# Editing a helical minibinder against a DUF1801 domain-containing protein

This site asks a binder to cover a group of aromatic side chains while also accommodating the lysines, arginines and exposed loop backbone around them. The rings call for nonpolar company, whereas the polar groups need hydrogen-bond partners if they are to give up their water. The target is a DUF1801 domain-containing protein from the Bacteroidota/Chlorobiota group, and the binder is an 82-residue helical miniprotein. All structures and binding effects here are computed rather than measured, so they may be mistaken.

Target sequence: MNKFQKVDFKSIDDFLDYLPEEELNIVQRLRSLIIDTVPEIKERLAYNVPFYYRHYRLLYIWPSAIPWGGLKSGVSLGFCYGALIVDGGYLNKTDKKQTATKNFKNVKEIDVFLLRDLIYQSTEIDNALFKKKRNKTK

Starting binder: SELDDAELNEEELEELLEVIEQDMIIELSVYFMNRGPNSADEEDKEEMFEWLLKQMRRNYGEKRVDEKKAKKIFKRALKKVL

Folding the sequences together gives this model.
Amino acid sequence: MNKFQKVDFKSIDDFLDYLPEEELNIVQRLRSLIIDTVPEIKERLAYNVPFYYRHYRLLYIWPSAIPWGGLKSGVSLGFCYGALIVDGGYLNKTDKKQTATKNFKNVKEIDVFLLRDLIYQSTEIDNALFKKKRNKTK
Amino acid sequence: SELDDAELNEEELEELLEVIEQDMIIELSVYFMNRGPNSADEEDKEEMFEWLLKQMRRNYGEKRVDEKKAKKIFKRALKKVL
Repeated sequence: MNKFQKVDFKSIDDFLDYLPEEELNIVQRLRSLIIDTVPEIKERLAYNVPFYYRHYRLLYIWPSAIPWGGLKSGVSLGFCYGALIVDGGYLNKTDKKQTATKNFKNVKEIDVFLLRDLIYQSTEIDNALFKKKRNKTK
Repeated sequence: SELDDAELNEEELEELLEVIEQDMIIELSVYFMNRGPNSADEEDKEEMFEWLLKQMRRNYGEKRVDEKKAKKIFKRALKKVL
């Protein structure tokens, strides 16, 4: 077994069943928030974690229990195009990466109104990227 | 569910390679966000690539993800992340 692949889930339910209670609570709250905010969003198990899609991949949820991420505790919410989000410095961003993240140690750290705004911005970025690609095919 | 193993034309293949590079950038960003840029030796990087290739073949089709092209993209994605 490759040392970066300790688990190999077949479904979102298998992924959820694997998680410690503390991380499960955070993950389920984030899943509900994403799905409630963007009801048409598609949830898919990829790379052993939930990924969220419209035209493109927008979001992922990475708990510390999934080895690849190396997070010591808690759960990371990832914004695949987070560098383009106007967030007032809330997300962890780097100069060389398009992805931005926020880590949660418990459910009380989840700011529903702020995250909903960031998730809406992600959908607008997705729409804009999709339009731009289709218009450039001339 | 079951997917047809339909052959991709050149344009579809190029779009898939763009998706694959985006995936690798995301996954490598996840890996290094909590481990520092010097945490993976060459053996680690080879095992990282093997895992990513397996996952991508599961996601996009076993015959659609060429290992040689994926390895080239992996090296490029590492440079972008590190």

The binder's first helix lies across target Tyr60 and Trp62, and its second covers target Phe4 and Tyr47. Both helices, and the loop between them, meet target Trp68. Each mutant is made from and compared with the reference, meaning the best design so far, which is initially the starting binder.

## Y31V

Y31V is likely a major setback. In the reference, binder Tyr31 sits on the first helix and rests against target Phe4 and Trp68. Valine is hydrophobic too, but it is much shorter and less comfortable in a helix. The mutant has no reliable predicted pose, so a failure to reach those rings is only an inference.

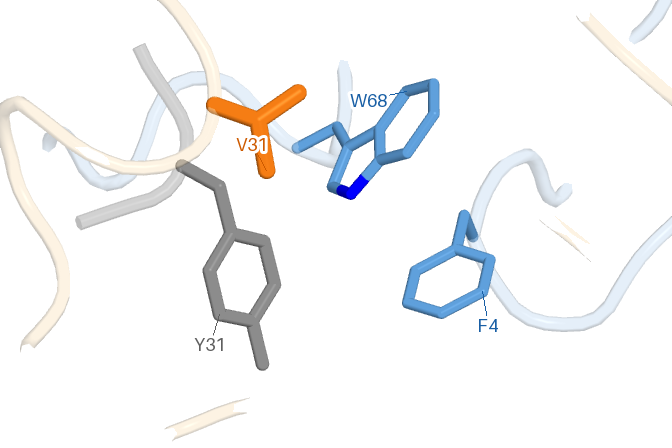
Y31V beside target Phe4 and Trp68, with the old side chain in gray, the new one in orange and target residues in blue. The close-ups each come from a single predicted structure, whose polar contacts are dashed; the discussion ignores those that don't recur across predictions.

## Y31S

Introduced into the binder, Y31S gives a predicted affinity that is severely compromised. Serine keeps a hydroxyl but drops the ring that meets target Phe4 and Trp68. The complex cannot be modelled with confidence, and the loss of nonpolar surface is a plausible cause.

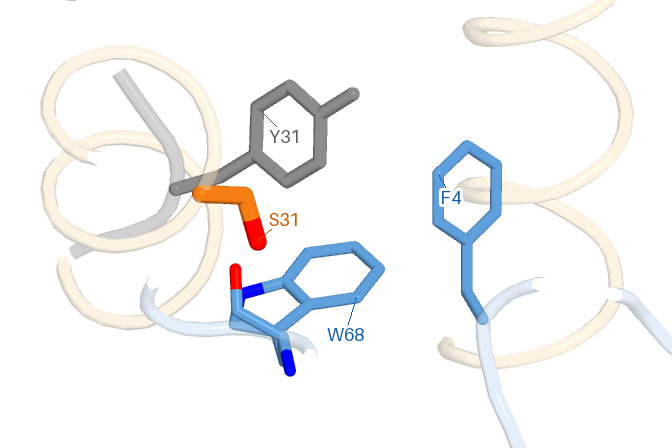
Y31S laid onto the reference pose, with target Phe4 and Trp68.

## Y31L

Were the binder to take on Y31L, the expected result would be a large loss of binding. Leucine still contacts target Phe4 and Trp68, adds Tyr47 and Trp62, and makes a backbone hydrogen bond to Trp68. However, the pose shifts. Binder Ile26 and Glu27 find new contacts, while binder Asp23 loses its hydrogen bond and packing with target Tyr47 and its salt bridge to Arg57. Leucine seems to fit only at the expense of interactions elsewhere.

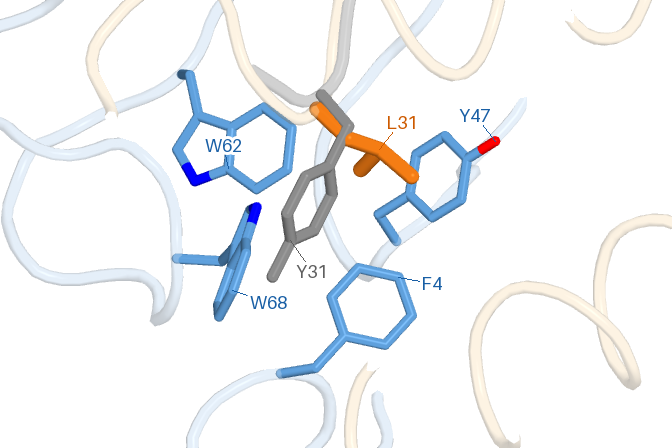
Y31L with the old binder laid onto the new pose, showing target Phe4, Tyr47, Trp62 and Trp68.

## R35F

Binding-wise, the R35F mutant is predicted to be badly impaired. Arg35, in the binder's loop, donates hydrogen bonds to the backbone of target Pro67 and Trp68. A phenyl ring has no donors to offer those carbonyls, which may be why no dependable pose emerges.

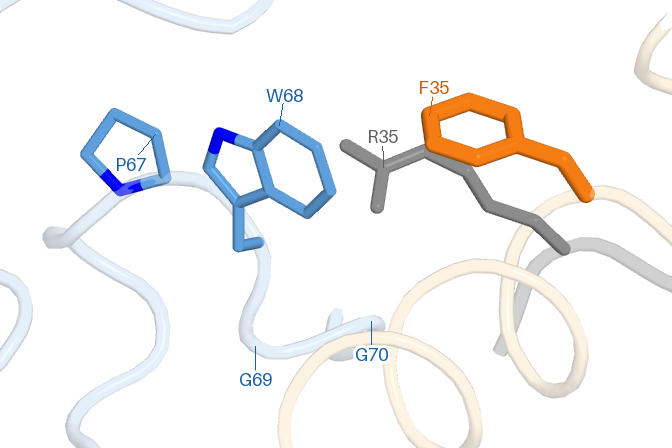
R35F beside target Pro67, Trp68, Gly69 and Gly70.

## S29Y

Modelled engagement of the target wanes sharply with S29Y. Binder Ser29, on the first helix, lies against target Lys97. Tyrosine adds a great deal of volume and may crowd that target loop, though the mutant's placement is too uncertain to show a clash.

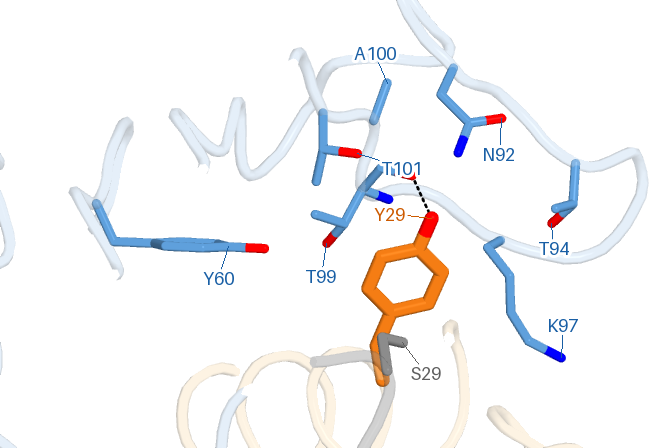
S29Y among target Tyr60, Asn92, Thr94, Lys97, Thr99, Ala100 and Thr101.

## D44V

D44V is predicted to be a serious setback. Asp44, on the binder's second helix, forms a salt bridge with target Lys3 and leans on Phe4. Valine cannot pair with the lysine and only grazes the ring. Binder Ser29, Glu47 and Tyr60 also lose interactions with target Lys97, Asn2 and Arg57, respectively. Charge pairing appears to be worth more here than added hydrophobicity.

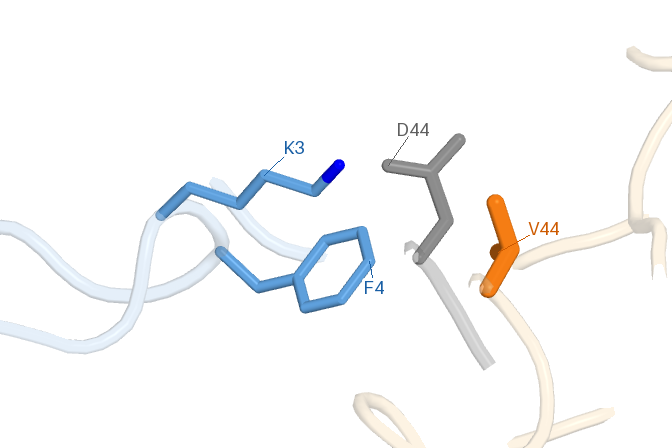
D44V beside target Lys3 and Phe4.

## Y31H

Introducing Y31H leaves the computed affinity heavily compromised. Histidine retains an aromatic ring where binder Tyr31 meets target Phe4 and Trp68, yet it yields no trustworthy pose. Its ring is smaller and more polar. Taken with valine, serine and leucine, this suggests that the position needs both tyrosine's reach and its broad, flat face.

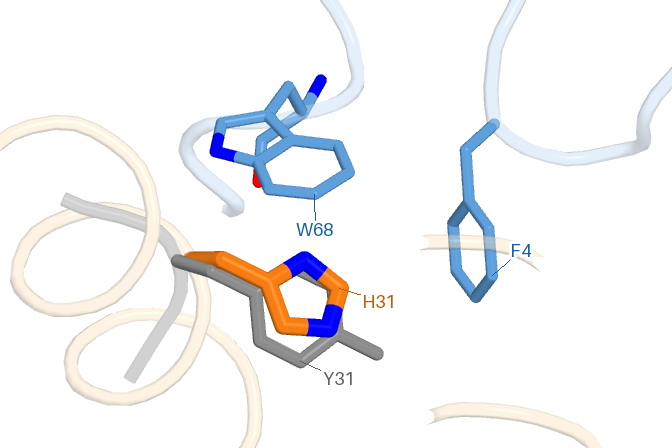
Y31H laid onto the reference pose, with target Phe4 and Trp68.

## R35V

Were the binder to carry R35V, a steep loss of binding would be expected. Valine's side chain cannot replace the arginine's hydrogen bonds to the backbone of target Pro67 and Trp68, and the binding mode is left unresolved. Since large and small hydrophobes both fare poorly, missing donors are a likelier explanation than size alone.

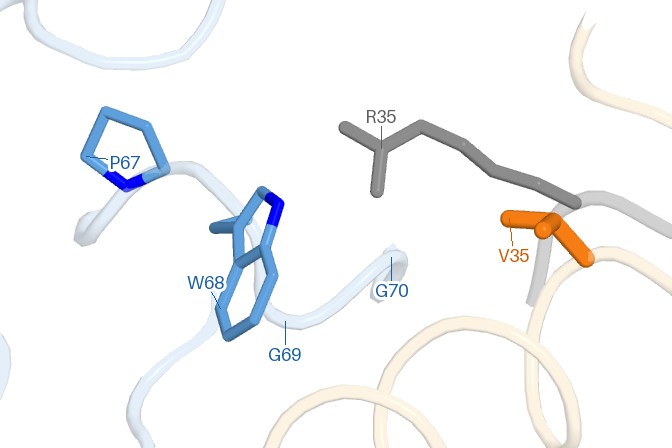
R35V beside target Pro67, Trp68, Gly69 and Gly70.

## Q22M

In predicted binding, the Q22M mutant is greatly impaired. Gln22, on the binder's first helix, hydrogen-bonds to target Gln98. Methionine has a similar length but lacks the amide, which points to the polar contact as the useful feature. There is no firm model of the mutant complex to confirm that.

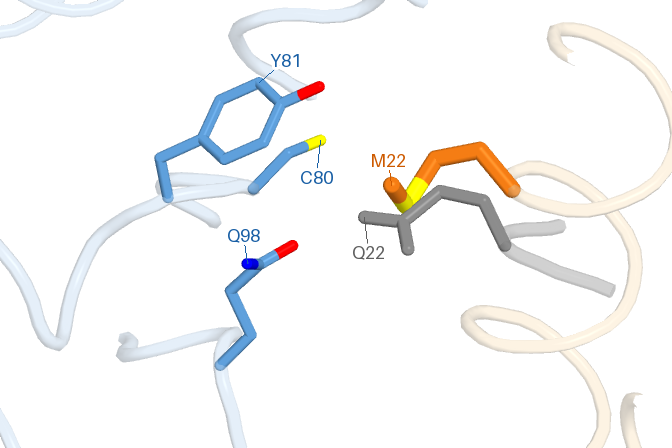
Q22M beside target Cys80, Tyr81 and Gln98.

## N59L

Predicted engagement of the target intensifies with N59L. Binder Asn59, on the second helix, makes a backbone hydrogen bond to target Arg44. Leucine keeps that bond and also settles against target Ala46 and Tyr47, so the benefit plausibly comes from covering nonpolar surface that the amide leaves unused.

Nearby contacts rearrange as well. Binder Glu47 moves its packing from target Lys3 to Asn2, and binder Trp51 gains target Phe4 while losing a hydrogen bond to Gln5. Binder Asp44 no longer rests on that phenylalanine. This mutant becomes the reference, so N59L is carried forward.

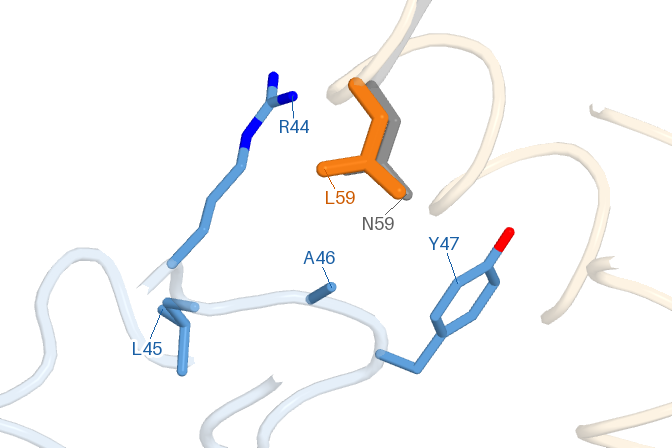
N59L beside target Arg44, Leu45, Ala46 and Tyr47.

## S29G

S29G is likely a setback. In the new reference, binder Ser29 only brushes target Lys97 and Thr99, and glycine keeps just the faint Lys97 contact. So small a difference explains little, and glycine's tendency to loosen helices may matter more. The reference keeps its serine.

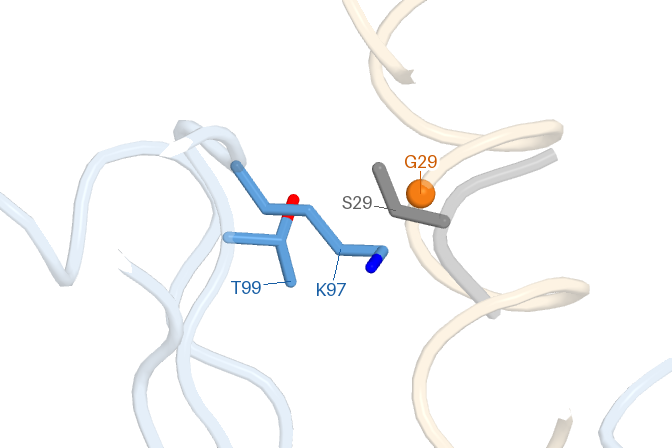
S29G beside target Lys97 and Thr99.

## N34K

Placed in the binder's loop, N34K gives a much weaker predicted affinity. Binder Asn34 hydrogen-bonds to the backbone of target Gly69 and nestles against Gly70 and Leu71. With lysine, no convincing pose is found. A short, neutral amide probably suits this close approach better than a long, charged chain.

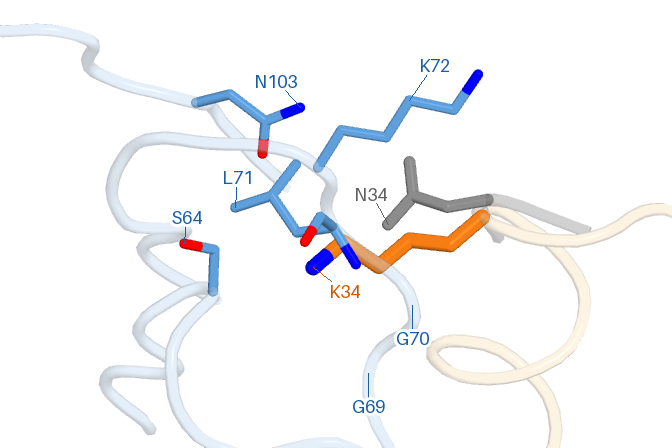
N34K laid onto the reference pose, with target Ser64, Gly69, Gly70, Leu71, Lys72 and Asn103.

## E27R

Were the binder to adopt E27R, the predicted result would be a large loss of binding. Glu27, on its first helix, contacts target Tyr47, Trp62 and Trp68, with a backbone hydrogen bond to Trp68. Arginine keeps all of these and reaches target Phe51 too. Meanwhile, binder Arg35 loses its bond to the backbone of target Pro67, and binder Met56 leaves target Tyr47. The extra bulk may disturb these contacts, and a positive charge may be unwelcome near target Arg57.

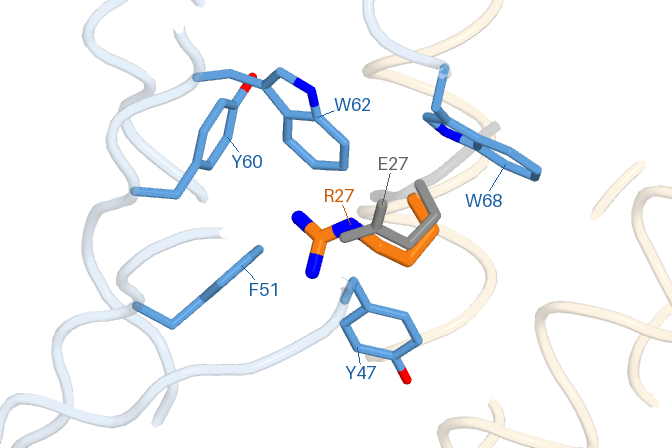
E27R among target Tyr47, Phe51, Tyr60, Trp62 and Trp68.

## Q22P

Binding-wise, the Q22P mutant is computed to be severely impaired. Like methionine, proline removes the amide that links binder Gln22 to target Gln98. It also lacks a backbone NH and may kink the binder's first helix. Both explanations remain tentative, since the mutant cannot be placed reliably on the target.

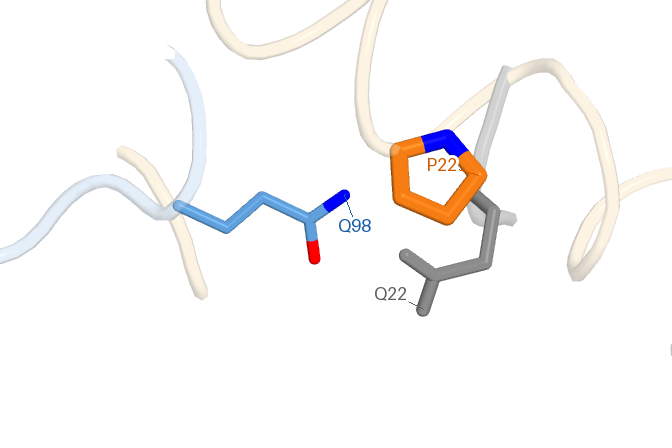
Q22P laid onto the reference pose, with target Gln98.

## E50H

Modelled engagement of the target persists essentially unchanged with E50H. Glu50, on the binder's second helix, hardly reaches target Asn2, and histidine makes no lasting contact, as befits a peripheral position. Binder Glu27 gains a salt bridge to target Arg57, while binder Glu47 and Tyr60 lose hydrogen bonds to target Asn2 and Arg57. These shifts may cancel, and the edit is not kept.

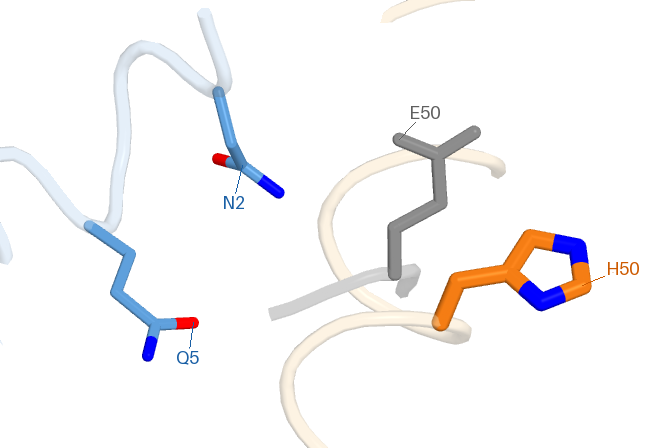
E50H beside target Asn2 and Gln5.

## M33R

M33R is likely an improvement. Met33, late in the binder's first helix, merely skims target Asn92, Thr94, Lys97, Thr99 and Thr101. Arginine hydrogen-bonds to the backbone of target Asn92 and Thr99 and to the Thr99 side chain, and it lies against Thr101. Its guanidinium seems to supply the donors that this polar patch can use and methionine lacks.

Elsewhere, target Arg57 switches its salt bridge from binder Asp23 to Glu27, and binder Ile26 loses contact with target Phe51. M33R joins N59L in the reference.

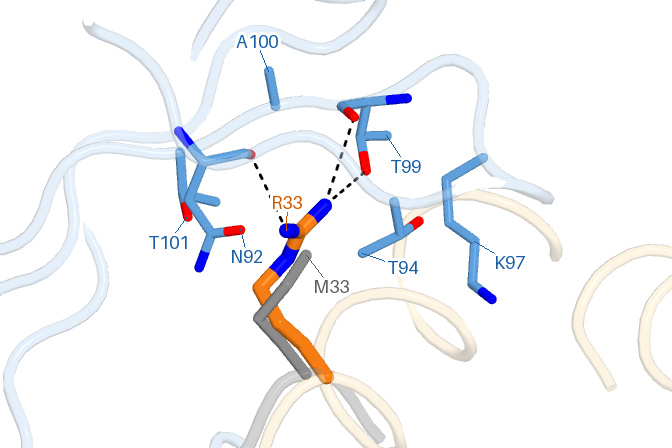
M33R among target Asn92, Thr94, Lys97, Thr99, Ala100 and Thr101.

## The final design: M33R+N59L

The best design overall is M33R+N59L. It is predicted to bind far better than the starting binder, and its interface is modelled with confidence.

Final binder: SELDDAELNEEELEELLEVIEQDMIIELSVYFRNRGPNSADEEDKEEMFEWLLKQMRRLYGEKRVDEKKAKKIFKRALKKVL

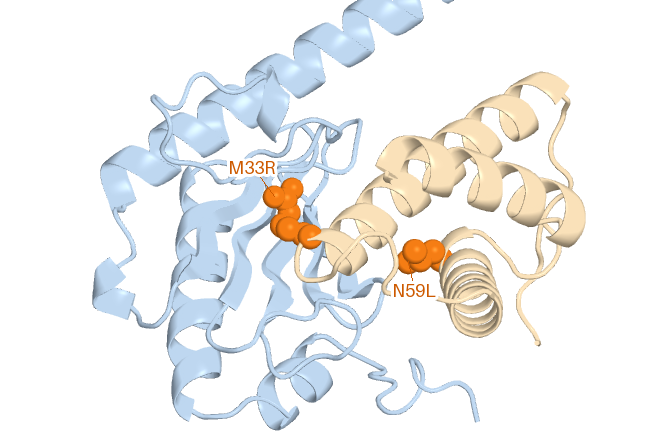
The whole final complex, with the target in pale blue, the binder in pale orange and the M33R+N59L side chains as orange spheres.

## What this target wants from a binder

The predictions favor nonpolar cover for the target's aromatic rings. Binder position 31 appears to need a large aromatic side chain against target Phe4 and Trp68, and position 59 benefits from leucine against target Ala46 and Tyr47. Binder Ile26, Val30, Met48, Trp51, Leu52 and Met56 complete this surface in the model, though no mutant tests them.

Around that core, they favor well-matched polar groups. Binder Arg33, Asn34 and Arg35 hydrogen-bond to the target's loop backbone, and binder Gln22 pairs with target Gln98. Acidic side chains at binder positions 27 and 44 meet target Arg57 and Lys3, respectively. Binder position 29 does better with serine than with either tyrosine or glycine.

The same predictions argue against shrinking binder Tyr31, swapping the polar side chains at 22, 35 or 44 for hydrophobes, placing long positive side chains at 27 or 34, or putting proline or glycine in the binding stretch of the first helix.